User: The target is a bacterial ribonucleoside-diphosphate reductase, possibly just one domain of it.

Target sequence: MCPQSTSSSPAGSASSKQSYESDIRRSYLPATRQSVTHKFAIGGHEGYLTIGLREDGTPGEVFIKMSKEGSTLSGLLQAFCRAFSLALQYGLPIEAAIERFIDMRFEPMGHTTNPDIPEVKSIIDYTARYLRHHFTDAAEKALAPSGGADSDENGSGGKQGSGSESN

Starting minibinder: MTPEELYEEFKRRYPNVHPFLYLLFEGIYSSDNPGGMRKLLEFFRRVDVENADEEDIEEAIEIAEEILEEQ

Folding the sequences together gives this model.
Amino acid sequence: MCPQSTSSSPAGSASSKQSYESDIRRSYLPATRQSVTHKFAIGGHEGYLTIGLREDGTPGEVFIKMSKEGSTLSGLLQAFCRAFSLALQYGLPIEAAIERFIDMRFEPMGHTTNPDIPEVKSIIDYTARYLRHHFTDAAEKALAPSGGADSDENGSGGKQGSGSESN
Amino acid sequence: MTPEELYEEFKRRYPNVHPFLYLLFEGIYSSDNPGGMRKLLEFFRRVDVENADEEDIEEAIEIAEEILEEQ
């Protein structure tokens, strides 16, 4: 079969008309995208971090959902996720976006179930550290040794020997 | 003013700005949009940016969304 009229018909471009519905605000991410959903616990409080990925695998949005949360915490997390996702969609580099949120302090805080991030000062601090660990230069370095990856739970945490060349 | 000059003025004027407001401003700065930066700075003059509450932050988010649509 040489012809390739397989269903490569793209959808979509017809819908780019200037619709004026009052709610057209985020057209920078595709309607369907890959995501990572990561379960965490901080001080015994469980939640899920979902990271919507751009086509190049970089974060374009984040969502946080706690298994149980009061209305005040829920409002704070929604505001953070909206502001953070907007900043990413403006093109702010992930390293700059997380900088002010490392060590941000509010409860719940404390020990986590993630050995790479054993203790945090807030859910937002955890999110910033998670993004730093998985989506910055450290994450790129972790991908370089293609033979070294291991199971997550037994992550030997071995060290990134190749990181010593930077700077 | 250039985006860089607006950013330096922002850091000087609001050294203790609420982290969510800082994030929005940095986002707009990274998009090289001095008109958007000025628009958000006008909002900051009307609120207590160090102690911004949920309504202030929601309004800032709406302003930032509006700026993004104008790009």

Reply: All structures and binding effects here are computed predictions, with no experimental measurements behind them.

User: The first round is F20M/S30A in the binder. F20 rests against target L76, A79, F80, F101 and I124, while S30 hydrogen-bonds to the backbone of target L92. What happens?

Reply: The pair ranks worse, so the starting design remains the template, the best so far. M20 no longer reaches I124, and A30 touches L92 without the hydroxyl needed for the hydrogen bond. Either loss could be responsible.

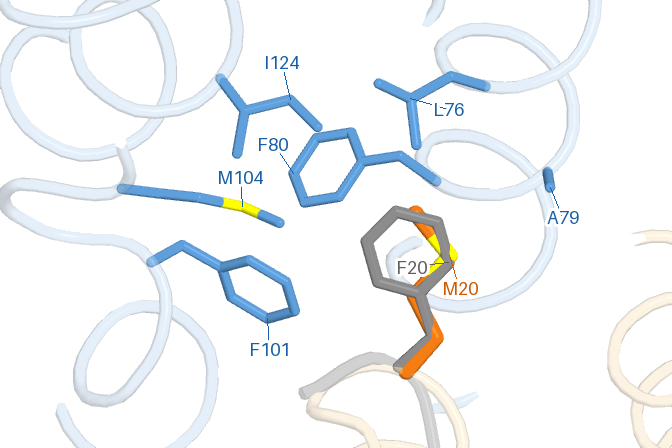
F20M beside target L76, F80, F101 and I124, with the old side chain gray, the new one orange and target residues blue. Only one of the repeated predictions is pictured each time, with dashes for its possible hydrogen bonds; the description keeps to bonds found in a majority of the models.

User: What about I61T/E65Y? I61 lies against target A79, R82 and A83, and E65 forms a salt bridge with R82 and touches L86.

Reply: That is a large predicted loss, with no reliable placement of the binder. Threonine offers less nonpolar surface and tyrosine lacks the negative charge, so both may loosen the hold around R82.

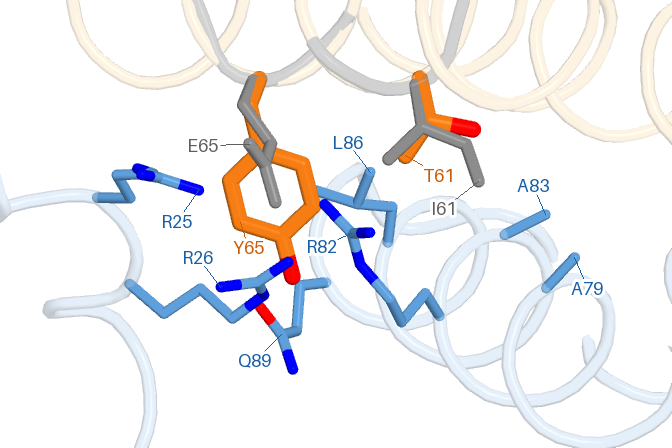
I61T/E65Y laid onto the template's pose, near target A79, R82, A83 and L86.

User: And L23V/E54L? L23 contacts target A83, F84, A87, A97 and F101, while E54 only grazes target G75.

Reply: This ranks far better and becomes the template. V23 keeps A83, A97 and F101, and L54 settles against G75. Valine may fit more comfortably, or leucine may suit a nonpolar surface better than a charged glutamate does. The round cannot separate their contributions.

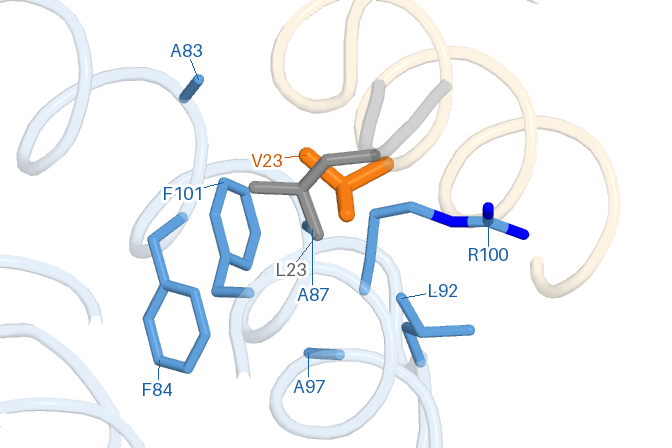
L23V among target A83, F84, A87, A97 and F101.

User: Next is F20D/G27F. F20's nonpolar patch on the target now includes M104, and G27 just brushes target A87, Y90 and L92.

Reply: By the model, this variant is far less likely to bind, and its position is uncertain. Aspartate would put a charge in a greasy patch, while phenylalanine may not fit where glycine lets the helix approach closely.

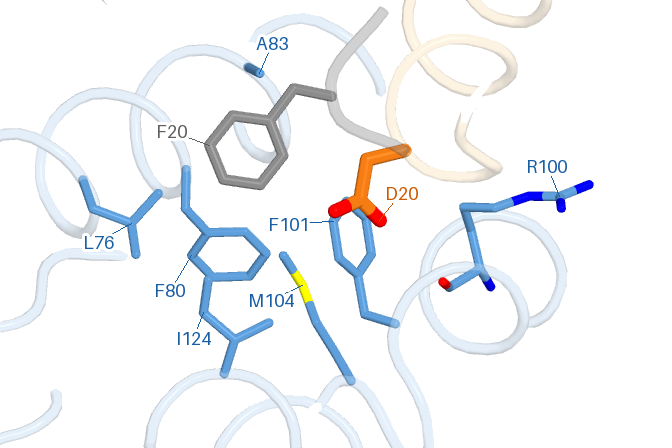
F20D laid onto the template's pose, near target L76, F80, F101 and I124.

User: How does P19I/I28W fare? P19 leans on target F101, and I28 on target Y90.

Reply: It ranks far worse, and no dependable pose emerges. Both replacements stay nonpolar, so shape is the likelier problem: tryptophan adds bulk, and losing proline may alter the local backbone.

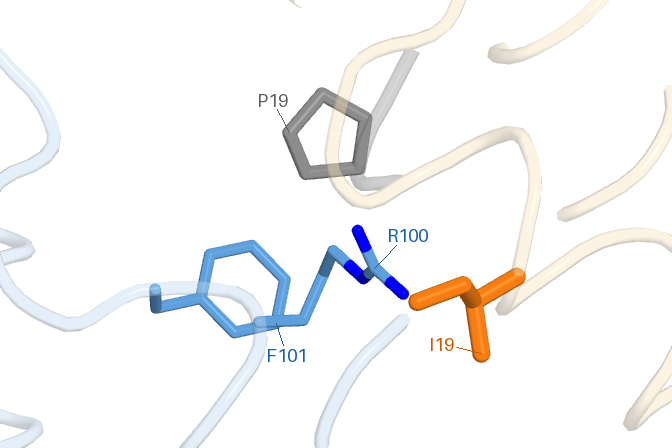
P19I laid onto the template's pose, beside target R100 and F101.

User: What of V23L/E26F? V23 touches target A83, A97 and F101, and E26 lies against target L92.

Reply: Binding is predicted to weaken sharply, with no trustworthy arrangement of the complex. The starting design docks with leucine at 23, which casts suspicion on the ring at 26, though undoing the valine may also cost something.

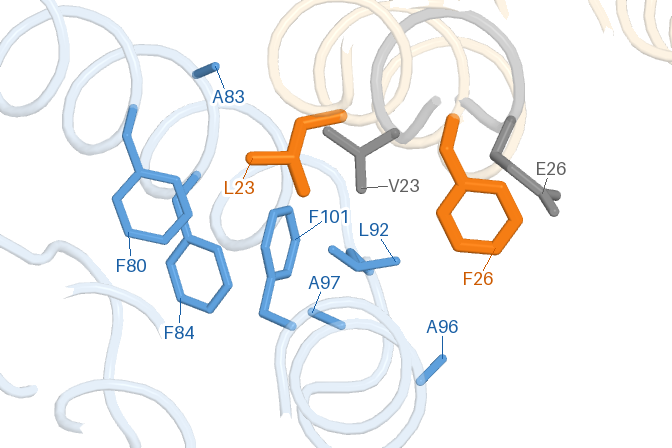
V23L/E26F near target A83, F84, L92, A97 and F101.

User: Now Y22Q/E26D. Y22 rests on target R100 and hydrogen-bonds to it, while E26 contacts target L92.

Reply: This is a predicted gain, and it becomes the template. Q22 still touches R100, though without the hydrogen bond. D26 keeps L92 and forms a salt bridge with R100, and binder Y7 now hydrogen-bonds to that arginine. Together the smaller side chains may let R100 find better partners.

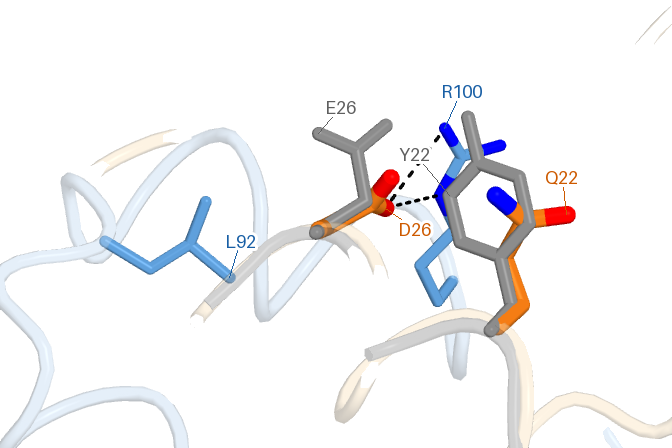
Y22Q/E26D beside target L92 and R100.

User: What does V23Y/I28P do? V23 now meets target R100 as well as A83, A97 and F101, and I28 sits against target Y90.

Reply: It is predicted to impair binding severely, and the model cannot place the binder with confidence. Tyrosine may overfill the space around 23, and proline within a helix removes a backbone hydrogen bond and can kink it.

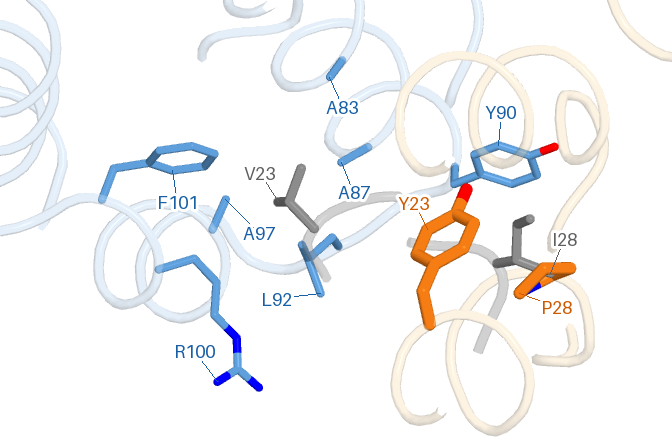
V23Y/I28P laid onto the template's pose, near target A83, Y90, A97 and F101.

User: And L54I/A64Q? L54 covers target G75 and L76. A64 touches target L86, and its backbone hydrogen-bonds to target Y90.

Reply: The result is a large predicted loss, without a credible pose. Glutamine may be too long for the close approach at 64, and isoleucine, branching nearer the backbone, may sit less well in the helix than leucine.

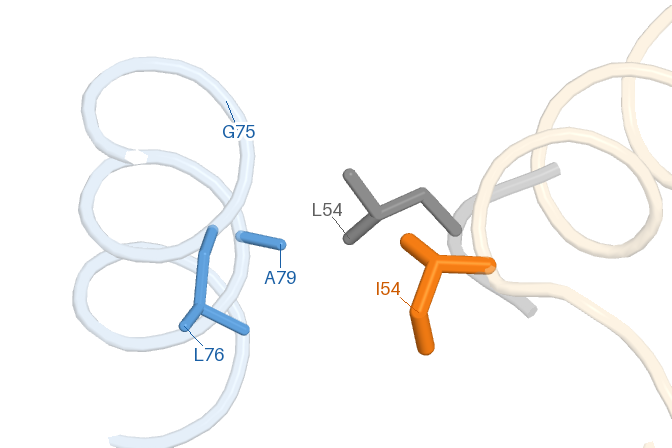
L54I laid onto the template's pose, beside target G75, L76 and A79.

User: How about S30T/I61R? S30 hydrogen-bonds to the backbone of target L92, and I61 contacts target A79, R82 and A83.

Reply: It ranks worse, so the template stays. T30 touches G91 and L92 but loses the hydrogen bond. R61 gives up A79 and A83 and brings a positive charge close to R82, which switches its salt bridge from binder E65 to E58. Binder I67 also leaves target Y90. Repulsion and the lost contacts plausibly outweigh the new bridge.

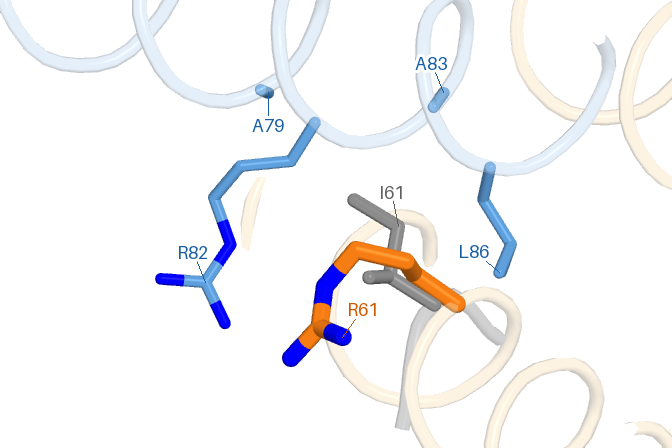
I61R near target A79, R82, A83 and L86.

User: Next comes Q22F/I28K. Q22 lies along target R100, and I28 against target Y90.

Reply: The model finds this much less likely to bind and leaves the docking unresolved. Lysine puts a charge where a nonpolar group meets Y90, and phenylalanine may disturb the polar partners around R100.

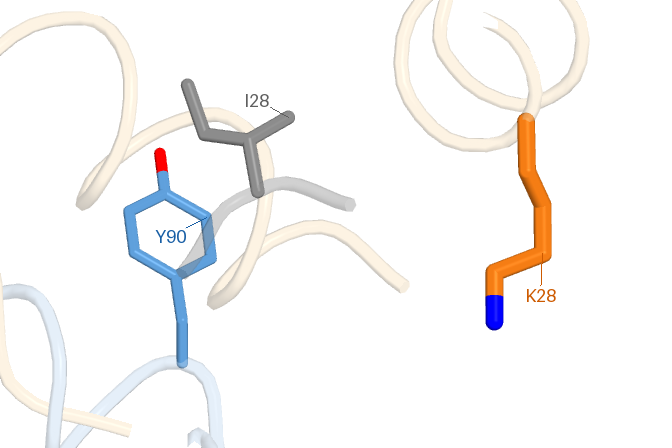
I28K laid onto the template's pose, beside target Y90.

User: What happens with F20K/E62D? F20 occupies the target patch of L76, A79, F80, F101, M104 and I124, while E62 has only a glancing contact with target R82.

Reply: This ranks far worse. The binder adopts a different pose, in which K20 touches only L76 and D62 has no lasting target contact. The charged lysine is the likelier cause, since it is poorly suited to that nonpolar patch.

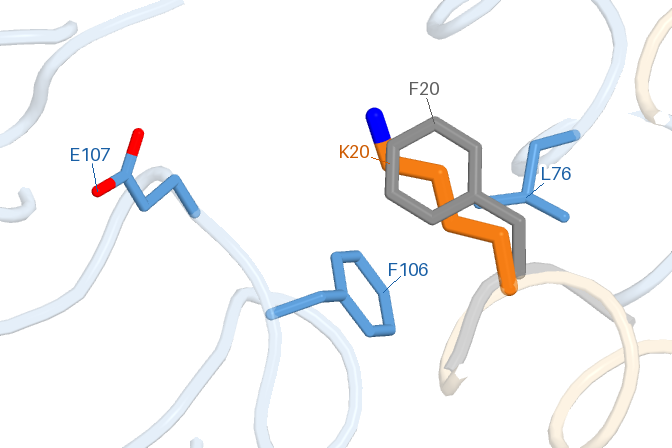
F20K near target L76, F106 and E107, with the old binder laid onto the new pose.

User: And F20Y/E65F? F20 sits in that same patch, and E65 pairs with target R82 and touches L86.

Reply: A large loss is predicted. Y20 keeps all of phenylalanine's contacts and adds a hydrogen bond to the backbone of L76, while F65 retains L86 but loses the salt bridge. That lost bridge may matter, as may the cost of burying a hydroxyl. An extra hydrogen bond does not guarantee a better design.

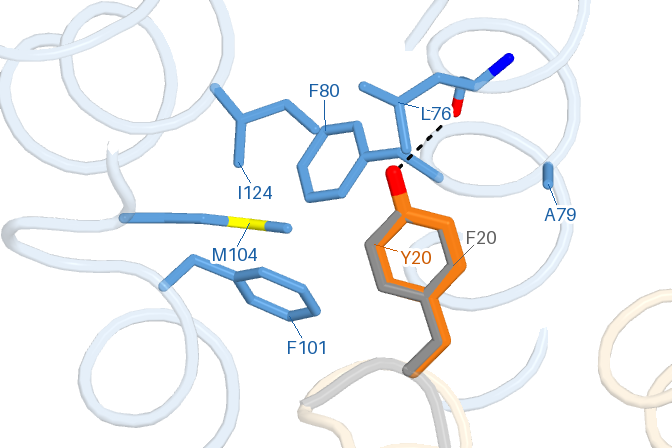
F20Y among target L76, A79, F80, F101, M104 and I124.

User: What about L24I/D26W? L24 rests on target A83 and L86, and D26 touches target L92 and forms a salt bridge with R100.

Reply: The pair is predicted to weaken binding greatly, and no convincing pose appears. Tryptophan cannot make the salt bridge and may crowd L92, while isoleucine's different branching could also hurt.

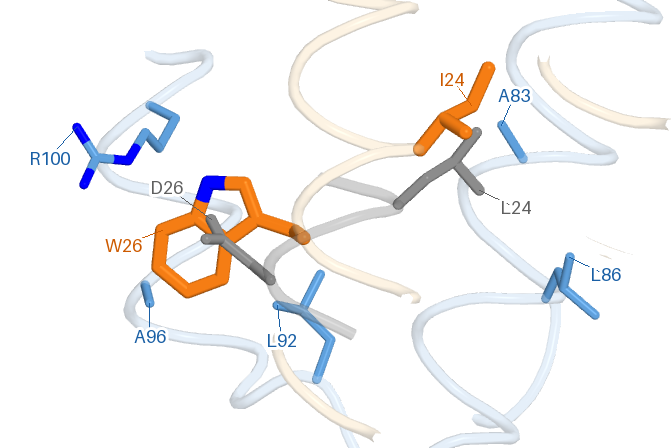
L24I/D26W near target A83, L86, L92 and R100.

User: Now I61Y/A64K. I61 meets target A79, R82 and A83, while A64 sits by target L86 with its backbone hydrogen-bonded to Y90.

Reply: It ranks far below the template, with the binder's placement in doubt. Both side chains grow substantially, which may push this helix away from the target.

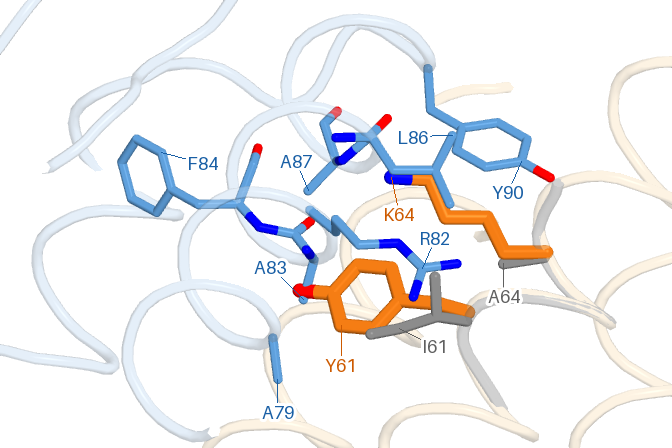
I61Y/A64K laid onto the template's pose, near target R82, A83, L86 and Y90.

User: How does I57K/E69K do? I57 skims target A79, and E69 has no persistent target contact.

Reply: It is far less likely to bind, by the model, and lacks a reliable pose. Such sparse contacts do not explain the result. Added positive charge near an arginine-bearing target surface, or a disturbed binder fold, might contribute.

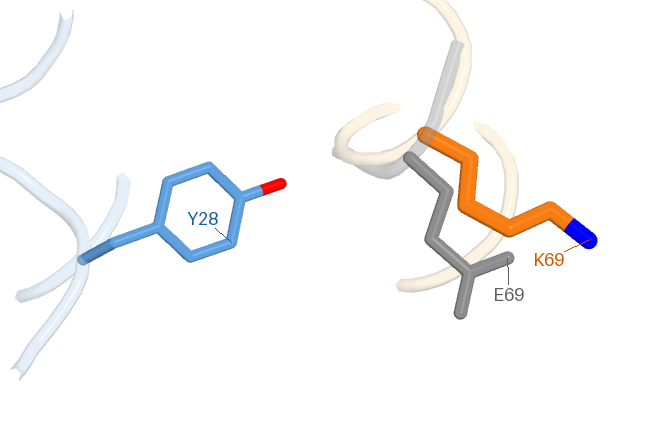
E69K laid onto the template's pose, near target Y28.

User: And V23F/E65D? V23 contacts target A83, A97, R100 and F101, and E65 bridges to target R82 and touches L86.

Reply: The prediction is for badly impaired binding, with no settled pose. The ring may be too large at 23, as tyrosine may be. Aspartate keeps the charge at 65 but could be too short to reach R82.

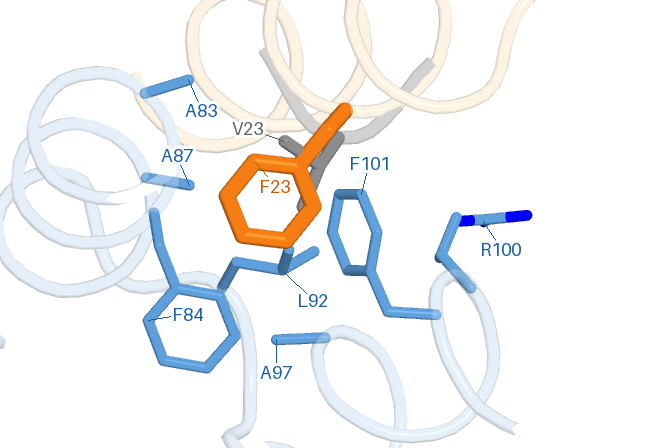
V23F among target A83, F84, A87, A97 and F101.

User: What of P19W/Q71L? P19 touches target F101, and Q71, in the binder's terminal loop, touches target R25.

Reply: This ranks far worse, and the model offers no confident docking. Tryptophan may crowd F101 or lose a backbone shape that proline provides, and leucine removes a polar group beside R25.

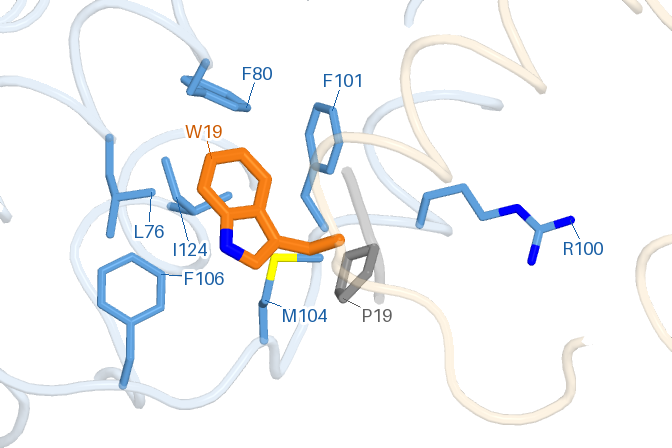
P19W near target L76, F80, F101 and M104.

User: Which design comes out best, and what does this target want from a binder?

Reply: The best carries Y22Q/L23V/E26D/E54L. It ranks far better than the start and has a confidently predicted interface.

Final sequence: MTPEELYEEFKRRYPNVHPFLQVLFDGIYSSDNPGGMRKLLEFFRRVDVENADLEDIEEAIEIAEEILEEQ

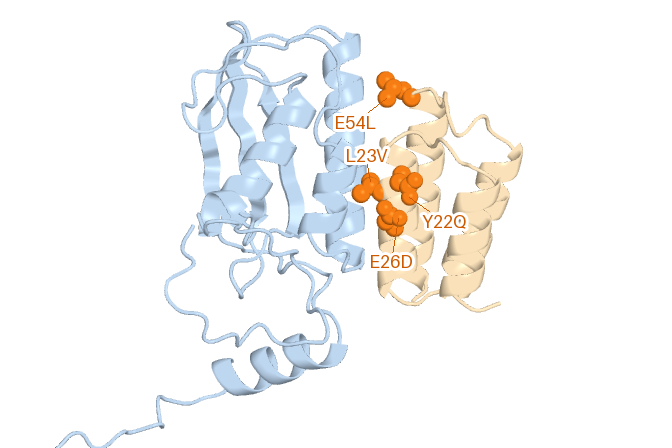
The whole final complex, with the target pale blue, the binder pale orange and side chains that differ from the start as orange spheres.

Because every round pairs its replacements, preferences at single positions are inferences. The predictions favor a closely fitted nonpolar center: binder F20 in the target patch around L76, F80, F101 and I124, compact V23 against A83 and A97, and L54 over G75 and L76. Binder P19, L24, I28 and I61 supply further nonpolar contact, while G27 and A64 stay small where the helices approach the target.

Around that center, the predictions favor acidic partners for the target's arginines: binder D26 for R100, supported by Y7 and Q22, and E65 for R82. Binder S30 hydrogen-bonds to the backbone of target L92, and the backbone at A64 and L68 hydrogen-bonds to target Y90.

They disfavor variants with a charge at binder position 20, large rings at 19, 23, 26 or 27, long side chains at 64, proline within the helix at 28, or positive charge beside target R82.